# Nanobody substitutions against a phosphate-dependent exonuclease

Target, a phosphate-dependent exonuclease from Pseudomonadota: MRQSGRKSNQLRPISLELSPLIHAEGSCLIKIGNTHVMCSATCETTVPPFLRGQNRGWITAEYGMIPGSTSNRIKREVALGKQGGRTQEIQRLIGRVMRCVINLQKLGERQIIIDCDVINADGGTRTSAITGSYIALHLAIRLLMKKRILKVNTLISQIAAISCGIYR

Starting nanobody, numbered sequentially along the chain: QVQLQESGGGLVQAGGSLRLSCAVSGISVSGLPLYWYRQAPGKQRELVAIILAANLRAYADSAKGRFTISRDNTKNTVYLQMDNLKPEDTAVYYCNALDSKGDYWGQGTQVTVSS

Backbone model:
């Protein structure tokens, strides 16, 4: 039973803070109940070697949890020298979902790096990271359009984005 | 043809409230990303609020807790309720809609907050 008195069937409140990071092209701190995830989207002009010269883009994601985000401190995976399987699964999922919501040919020869850092974990970290990543990506695309680096909108329709699992 | 028309701006004293409206024609506001931006004199246009599918709302830090974005699908209209206004909120406010085919902007409405 949760300390807030929240009933099991009650939706958790959702709060978003836009652009908390000054350097990334897009960023978002998403809060769903007590779960807080920092999400960012950084645009680079380099692509993975398998895409070099093909004039189409890519999106990758990295996912982690800060040591104090859980009731028992967790060690940083860098200090352990390996990523856990859950971390790898989650970041692959985020990457697939983000590539589902964007037209990679329209992105051009650019890579967007999604970073998700769980600040406070209280269930639903996967869902929070996906939604927060989409907001960060959305903001990055808008900035690239404002700067005229992108000539057209590269994001798919909101109805199609629902089908990709953005709004769970 | 898609058109966005803002209204409801004006002069207001600090601490006051305004409700901006954006009437949209040529596309439905249902299910689209909808935005409010603002541009103060001599400054770059900045994002104020977003409303996405499933009524997911997000706000710039300067607006959080004071401004509320909403939409009315039956009137095809987007709103920005602005409370506890400050002189630094003085700007031209723009409504914006984005779909897969275009990035549509209104002409803006002036908001002036006097001290």
């Amino acid at each position: 039973m949760r300390q807030s008195g929240r009933k099991s069937n009650q939706l958790r409140p959702i709060s978003l803070e836009l652009s908390p990071l000054i350097h990334a092209e897009g960023s978002c701190l998403i809060k769903i109940g007590n779960t807080h995830v920092m999400c960012s989207a950084t645009c680079e002009t380099t692509v993975p070697p398998f895409l070099r010269g093909q004039n189409r883009g890519w999106i990758t994601a990295e996912y982690g949890m800060i040591p104090g985000s859980t009731s028992n401190r967790i060690k940083r995976e860098v200090a352990l020298g390996k990523q856990g399987g859950r971390t790898q699964e989650i970041q692959r999922l985020i990457g697939r979902v983000m590539r589902c919501v964007i037209n990679l040919q329209k992105l051009g020869e650019r890579q967007i790096i999604i970073d998700c850092d769980v600040i406070n974990a209280d269930g639903g970290t996967r869902t929070s990271a996906i939604t927060g990543s989409y907001i960060a990506l959305h903001l990055a695309i808008r900035l690239l359009m404002k700067k005229r680096i992108l000539k057209v909108n590269t994001l798919i329709s909101q109805i199609a984005a629902i089908s990709c699992g953005i709004y769970r | 043809q898609v058109q966005l028309q803002e209204s409801g701006g004006g002069l207001v004293q600090a601490g006051g409230s305004l409700r901006l409206s954006c009437a949209v024609s040529g596309i439905s506001v249902s299910g689209l990303p909808l935005y409010w931006y603002r541009q103060a004199p001599g400054k770059q246009r900045e994002l104020v609020a977003i409303i996405l599918a499933a009524n997911l709302r997000a706000y710039a830090d300067s607006a959080k807790g004071r401004f509320t974005i909403s939409r009315d699908n039956t009137k095809n209209t987007v709103y920005l309720q602005m409370d506890n206004l400050k002189p630094e909120d003085t700007a031209v406010y723009y409504c914006n809609a984005l779909d897969s085919k275009g990035d549509y902007w209104g002409q803006g409405t002036q908001v002036t907050v006097s001290s």

All structures and binding effects described here, however plausible, were computed rather than measured.

## 1. Position 56

Changing leucine 56 to tryptophan in CDR2 made predicted affinity much lower. Leu56 had rested against the target's Leu16, Ile135 and Tyr167, whereas the mutant could not be placed reliably. The bulky indole may have fitted poorly with the rest of this loop as it then stood. The starting design remained the parent sequence.

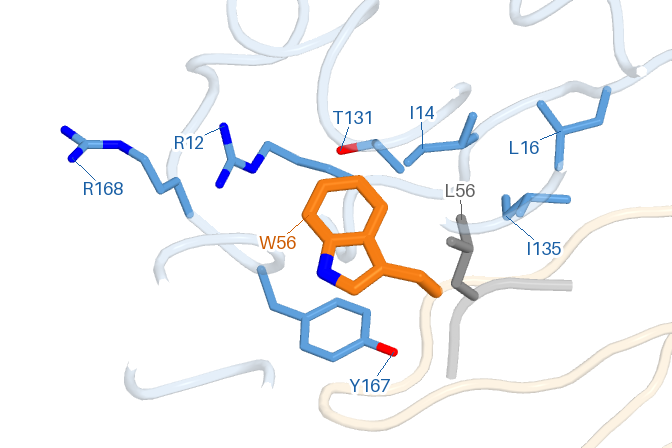
Leucine 56 (gray) to tryptophan (orange), with target residues in blue, including Leu16, Ile135 and Tyr167. In every panel, a dashed line is a polar contact in that particular model; the text goes by what most predictions agree on, which may be fewer bonds.

## 2. Position 31

With glycine 31 to tryptophan in CDR1, the modelled interface improved. Gly31 had only grazed the target's Gln158, while the new ring lay against target Ile159, probably covering hydrophobic surface that glycine could not reach. This mutant became the parent sequence.

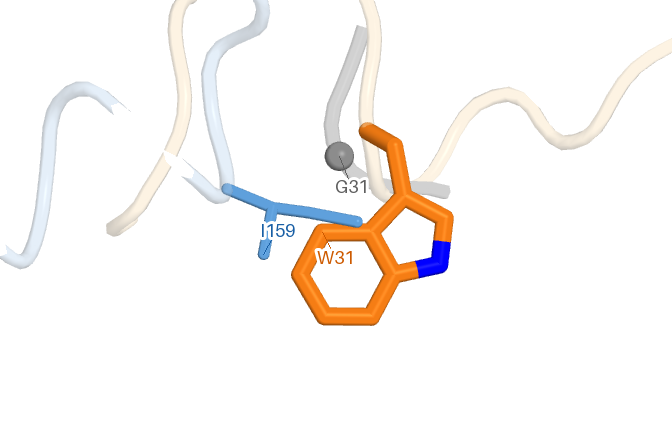
Glycine 31 to tryptophan, beside target Ile159.

## 3. Positions 53 and 54

Alanine 53 to tyrosine and alanine 54 to tryptophan, both in CDR2, were predicted to destabilize the complex severely. Tyr53 kept the backbone hydrogen bond to target Gln158 and added contacts with Ile162 and Ile166. Trp54 met target Tyr167 as alanine had, but the nanobody's Leu52 lost its contact with that ring. These changes hardly explained so large a penalty, though crowding in the loop was possible. Neither substitution was kept.

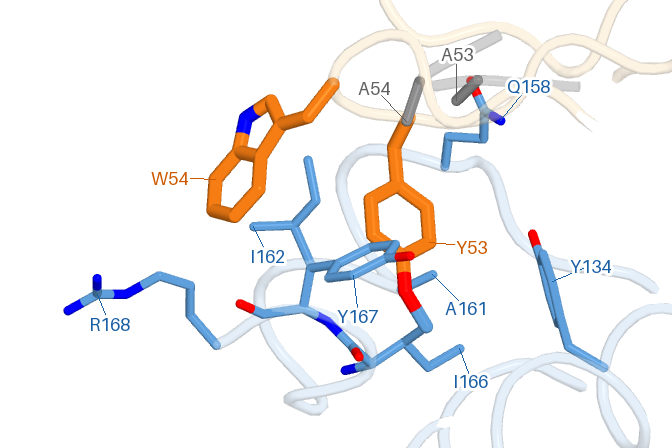
Alanine 53 to tyrosine and alanine 54 to tryptophan, near target Gln158, Ile162, Ile166 and Tyr167.

## 4. Positions 32, 56 and 96

Leucine 32 to isoleucine in CDR1, leucine 56 to methionine in CDR2 and asparagine 96 to histidine in CDR3 together gave far lower predicted affinity. In the parent sequence, Leu32 had little contact, Leu56 sat among the target's Leu16, Thr131, Ile135 and Tyr167, and Asn96 hydrogen-bonded to target Arg142. The mutant had no dependable binding mode and was dropped. Disturbing the arginine's partner was a plausible cause, but was not tested alone.

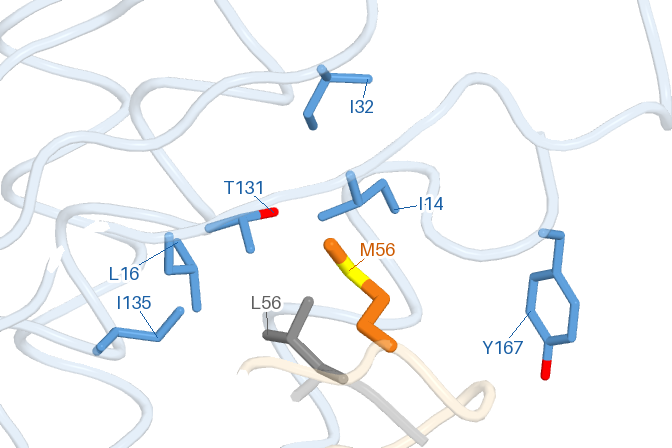
Leucine 56 to methionine, among target Leu16, Thr131, Ile135 and Tyr167.

## 5. Positions 52 and 56

Pairing leucine 52 to tryptophan with leucine 56 to tryptophan in CDR2 was predicted to be advantageous. Position 52 exchanged the target's Tyr134 and Tyr167 for Leu16, Ile135 and His138, and hydrogen-bonded to the histidine, which a leucine side chain cannot do. Trp56 gave up target Leu16 and took over Tyr134, keeping Thr131, Ile135 and Tyr167.

Elsewhere, the nanobody's Leu47 and Ile50 lost contact with target Leu18, and its Lys64 lost a salt bridge to Glu17. Since Trp56 alone had been predicted to be damaging, Trp52 apparently let the loop share out this hydrophobic surface differently. Both substitutions were carried forward.

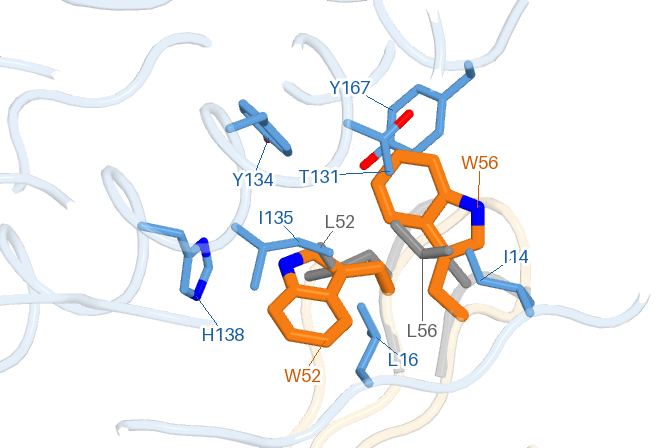
Leucines 52 and 56 to tryptophan, with target Leu16, Tyr134, Ile135, His138 and Tyr167.

## 6. Position 57

Arginine 57 to lysine in CDR2 was predicted to be tolerated, with no clear gain. Both side chains carried a positive charge and merely brushed target Leu16, so there was probably little to alter. The parent sequence was retained.

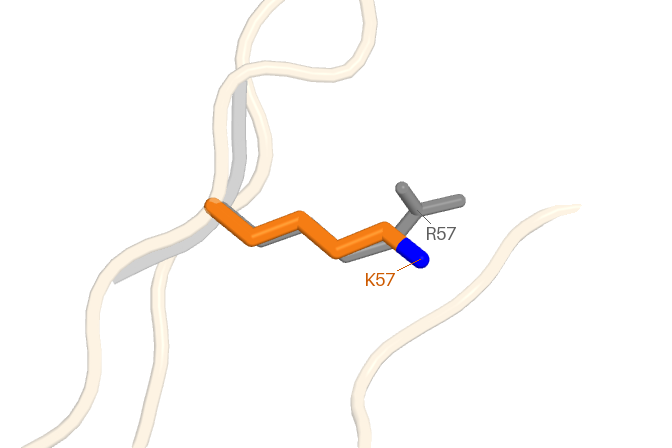
Arginine 57 to lysine, with no target residue near enough to show.

## 7. Positions 35 and 103

The modelled interface deteriorated sharply with tyrosine 35 to leucine in CDR1 and aspartate 103 to leucine in CDR3. Tyr35 had hydrogen-bonded to the target's His138 and Arg142, while Asp103 formed a salt bridge with Arg142 and touched Met145. Leucine side chains could supply neither hydrogen bonds nor charge, which may explain why no convincing complex emerged. The pair was discarded.

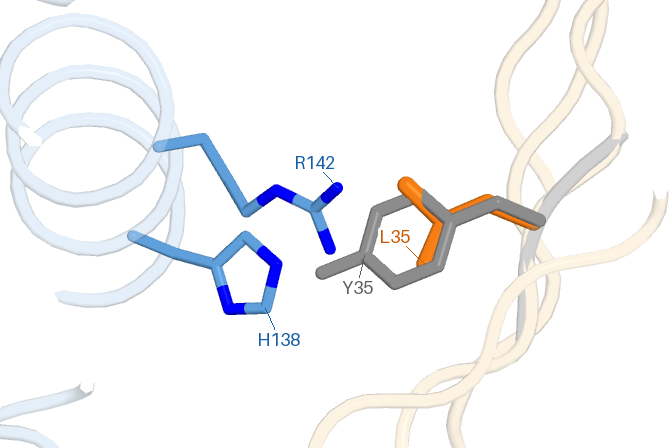
Tyrosine 35 to leucine, overlaid on the parent's pose beside target His138 and Arg142.

## 8. Positions 33, 57 and 58

Proline 33 to threonine in CDR1, with arginine 57 to lysine and alanine 58 to glycine in CDR2, was predicted to stabilize the complex. Thr33 stayed against target His138 and made a hydrogen bond to Gln158, where proline had offered only packing. Lys57 remained peripheral, and Gly58 gave up most of alanine's contact with target Leu16 and Leu18. Meanwhile, the nanobody's Ile50 regained Leu18 and its Ser100 reached target Ser157.

Either the new hydrogen bond or the extra room at position 58 could have helped. All three substitutions entered the parent sequence.

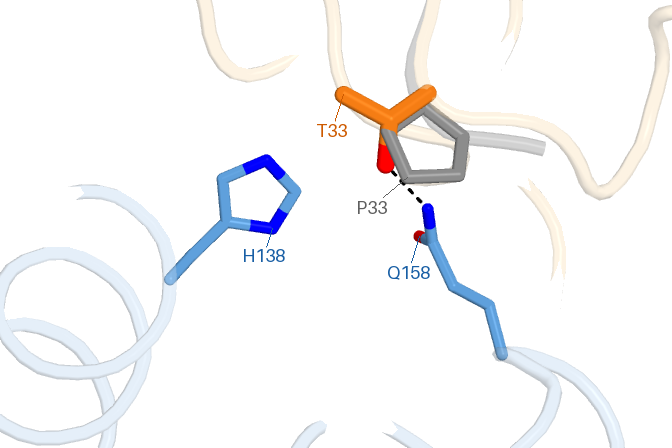
Proline 33 to threonine, with target His138 and Gln158.

## 9. Positions 32, 54 and 59

Leucine 32 to alanine in CDR1, plus alanine 54 to phenylalanine and tyrosine 59 to valine in CDR2, left predicted affinity about unchanged. Ala32 and the neighbouring Trp31 gained backbone hydrogen bonds to target Gln158. Phe54 stayed on target Tyr167, now joined by the nanobody's Ala53, and position 59 still scarcely reached target Leu18. Trp56 lost target Tyr134, perhaps offsetting the gains. The mutant was not adopted.

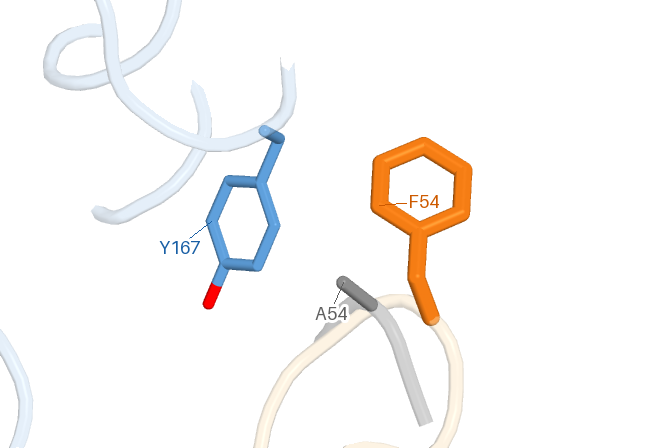
Alanine 54 to phenylalanine, beside target Tyr167.

## 10. Position 56

Reverting tryptophan 56 to leucine made little difference to predicted affinity. The smaller CDR2 residue kept the target's Ile135 and Tyr167 and picked up Leu16, while losing Ile14, Thr131 and Tyr134. The nanobody's Ile50 also left target Leu18. With Trp52 present, either hydrophobic side chain seemed sufficient. The parent sequence kept Trp56.

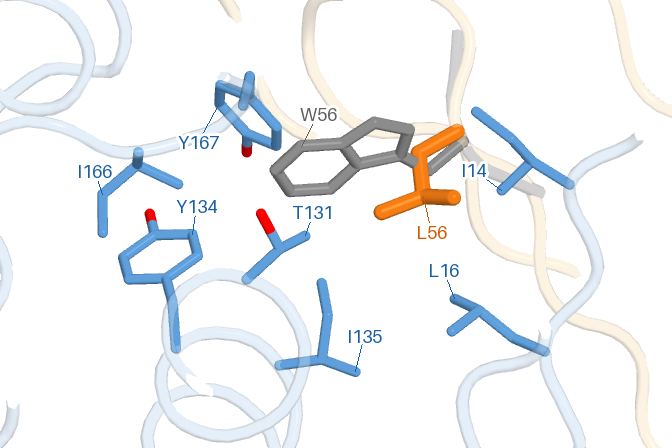
Tryptophan 56 to leucine, among target Ile14, Leu16, Tyr134, Ile135 and Tyr167.

## 11. Positions 33, 54 and 56

Threonine 33 to leucine in CDR1, combined with alanine 54 to tryptophan and tryptophan 56 to glutamate in CDR2, was predicted to be very damaging. The mutant lacked a reliable pose and was set aside. It removed the threonine that bonded to target Gln158, added bulk beside Tyr167 and put a charge where tryptophan had covered the target's Ile14 and Ile135. Burying that carboxylate would probably be costly, although any of the substitutions could have contributed.

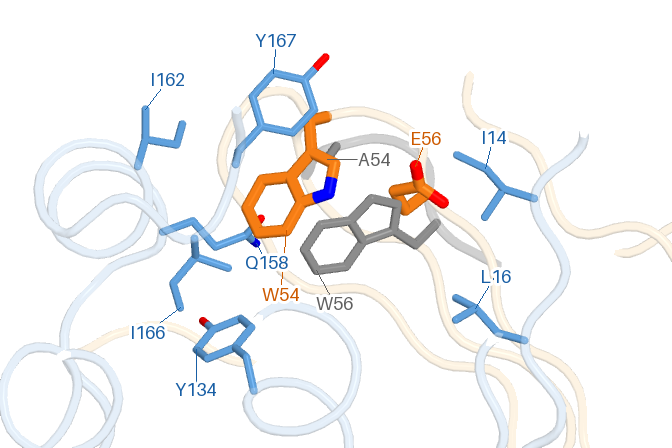
Tryptophan 56 to glutamate and alanine 54 to tryptophan, near target Ile14, Tyr134 and Tyr167.

## 12. Position 58

After glycine 58 to phenylalanine in CDR2, the modelled interface deteriorated markedly. Phe58 settled against target Leu18, but the nanobody's Ile50 lost that residue, and Trp52 lost both its packing and its hydrogen bond with target His138. The ring seemed to displace more useful contacts at a site that had accommodated alanine and glycine. Gly58 stayed.

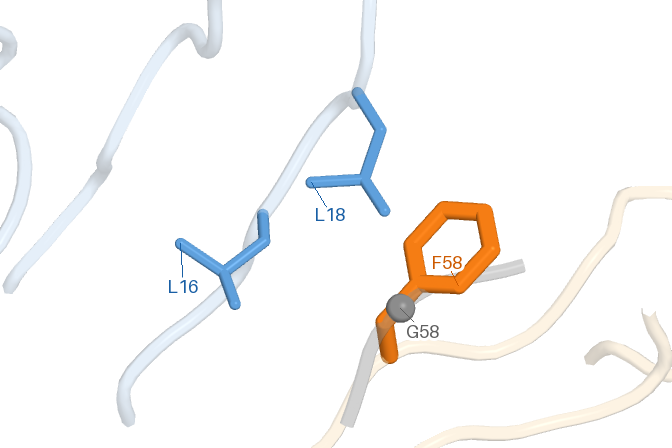
Glycine 58 to phenylalanine, with target Leu16 and Leu18.

## 13. Positions 35 and 96

Tyrosine 35 to lysine in CDR1 and asparagine 96 to threonine in CDR3 were predicted to destabilize the complex greatly. Tyr35 had hydrogen-bonded to target His138 and leaned on Arg142, which also bonded to the nanobody's Asn96. No trustworthy pose was found, but lysine may have repelled the arginine, and threonine may have been too short to reach it. Neither was carried forward.

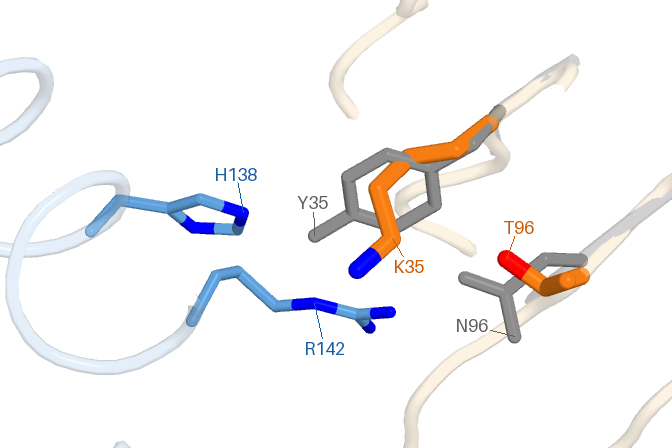
Tyrosine 35 to lysine and asparagine 96 to threonine, overlaid on the parent's pose near target His138 and Arg142.

## 14. Positions 31, 56 and 57

This mutant combined tryptophan 31 to histidine in CDR1 with tryptophan 56 to serine and lysine 57 to phenylalanine in CDR2, and its predicted affinity was much lower. Trp31 had covered the target's Gln158, Ile159 and Ile162, and Trp56 the patch around Ile135, while Lys57 made little contact. The mutant's placement was uncertain, plausibly because smaller, polar residues left both patches uncovered. The parent sequence stood.

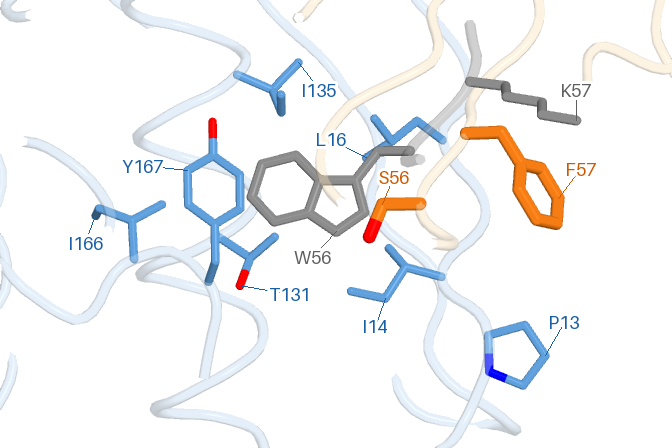
Tryptophan 56 to serine and lysine 57 to phenylalanine, near target Ile14, Leu16, Ile135 and Tyr167.

## 15. Positions 33, 35 and 98

Threonine 33 to alanine and tyrosine 35 to lysine in CDR1, with leucine 98 to methionine in CDR3, were predicted to be highly damaging. Thr33 and Tyr35 had hydrogen-bonded to the target's Gln158 and His138 respectively, and Leu98 had rested on target Asn153. The mutant gave no credible complex and was rejected. Lysine near target Arg142 was again a suspect, though never isolated.

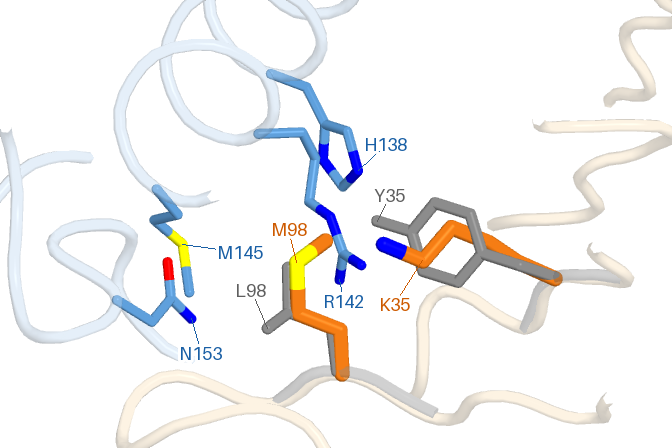
Leucine 98 to methionine and tyrosine 35 to lysine, overlaid on the parent's pose with target His138, Arg142, Met145 and Asn153.

## What the predictions favored

Mutant 8 was the best design overall, with far higher predicted affinity than the start. It carried Trp31, Thr33, Trp52, Trp56, Lys57 and Gly58.

Final sequence: QVQLQESGGGLVQAGGSLRLSCAVSGISVSWLTLYWYRQAPGKQRELVAIIWAANWKGYADSAKGRFTISRDNTKNTVYLQMDNLKPEDTAVYYCNALDSKGDYWGQGTQVTVSS

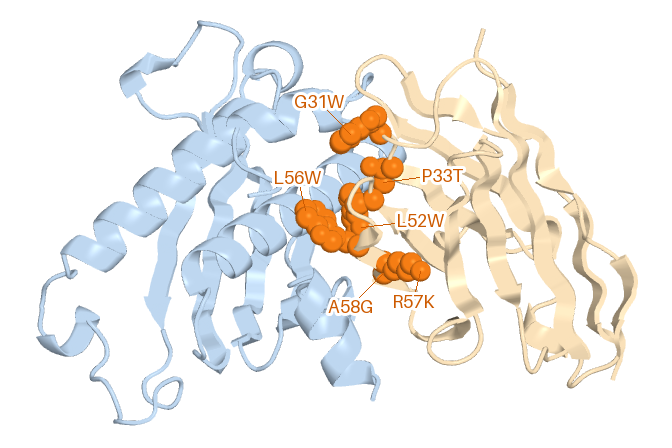
The final complex, with the target pale blue, the nanobody pale orange and side chains that differ from the start as orange spheres.

The predictions favored hydrophobic cover from Trp31 on target Ile159, and from Trp52 with either tryptophan or leucine at position 56 around target Leu16, Ile135 and Tyr167. They also favored keeping polar partners for the target's polar residues: Tyr35 and Trp52 for His138, Thr33 and the Ala53 backbone for Gln158, and framework Tyr37, Asn96 and Asp103 for Arg142.

They disfavored a bulky ring at nanobody position 58, and Trp56 without Trp52. On the evidence of combined substitutions only, they also argued against large aromatics at both 53 and 54, a charged or small polar residue at 56, and replacing Tyr35 or the other partners of target Arg142.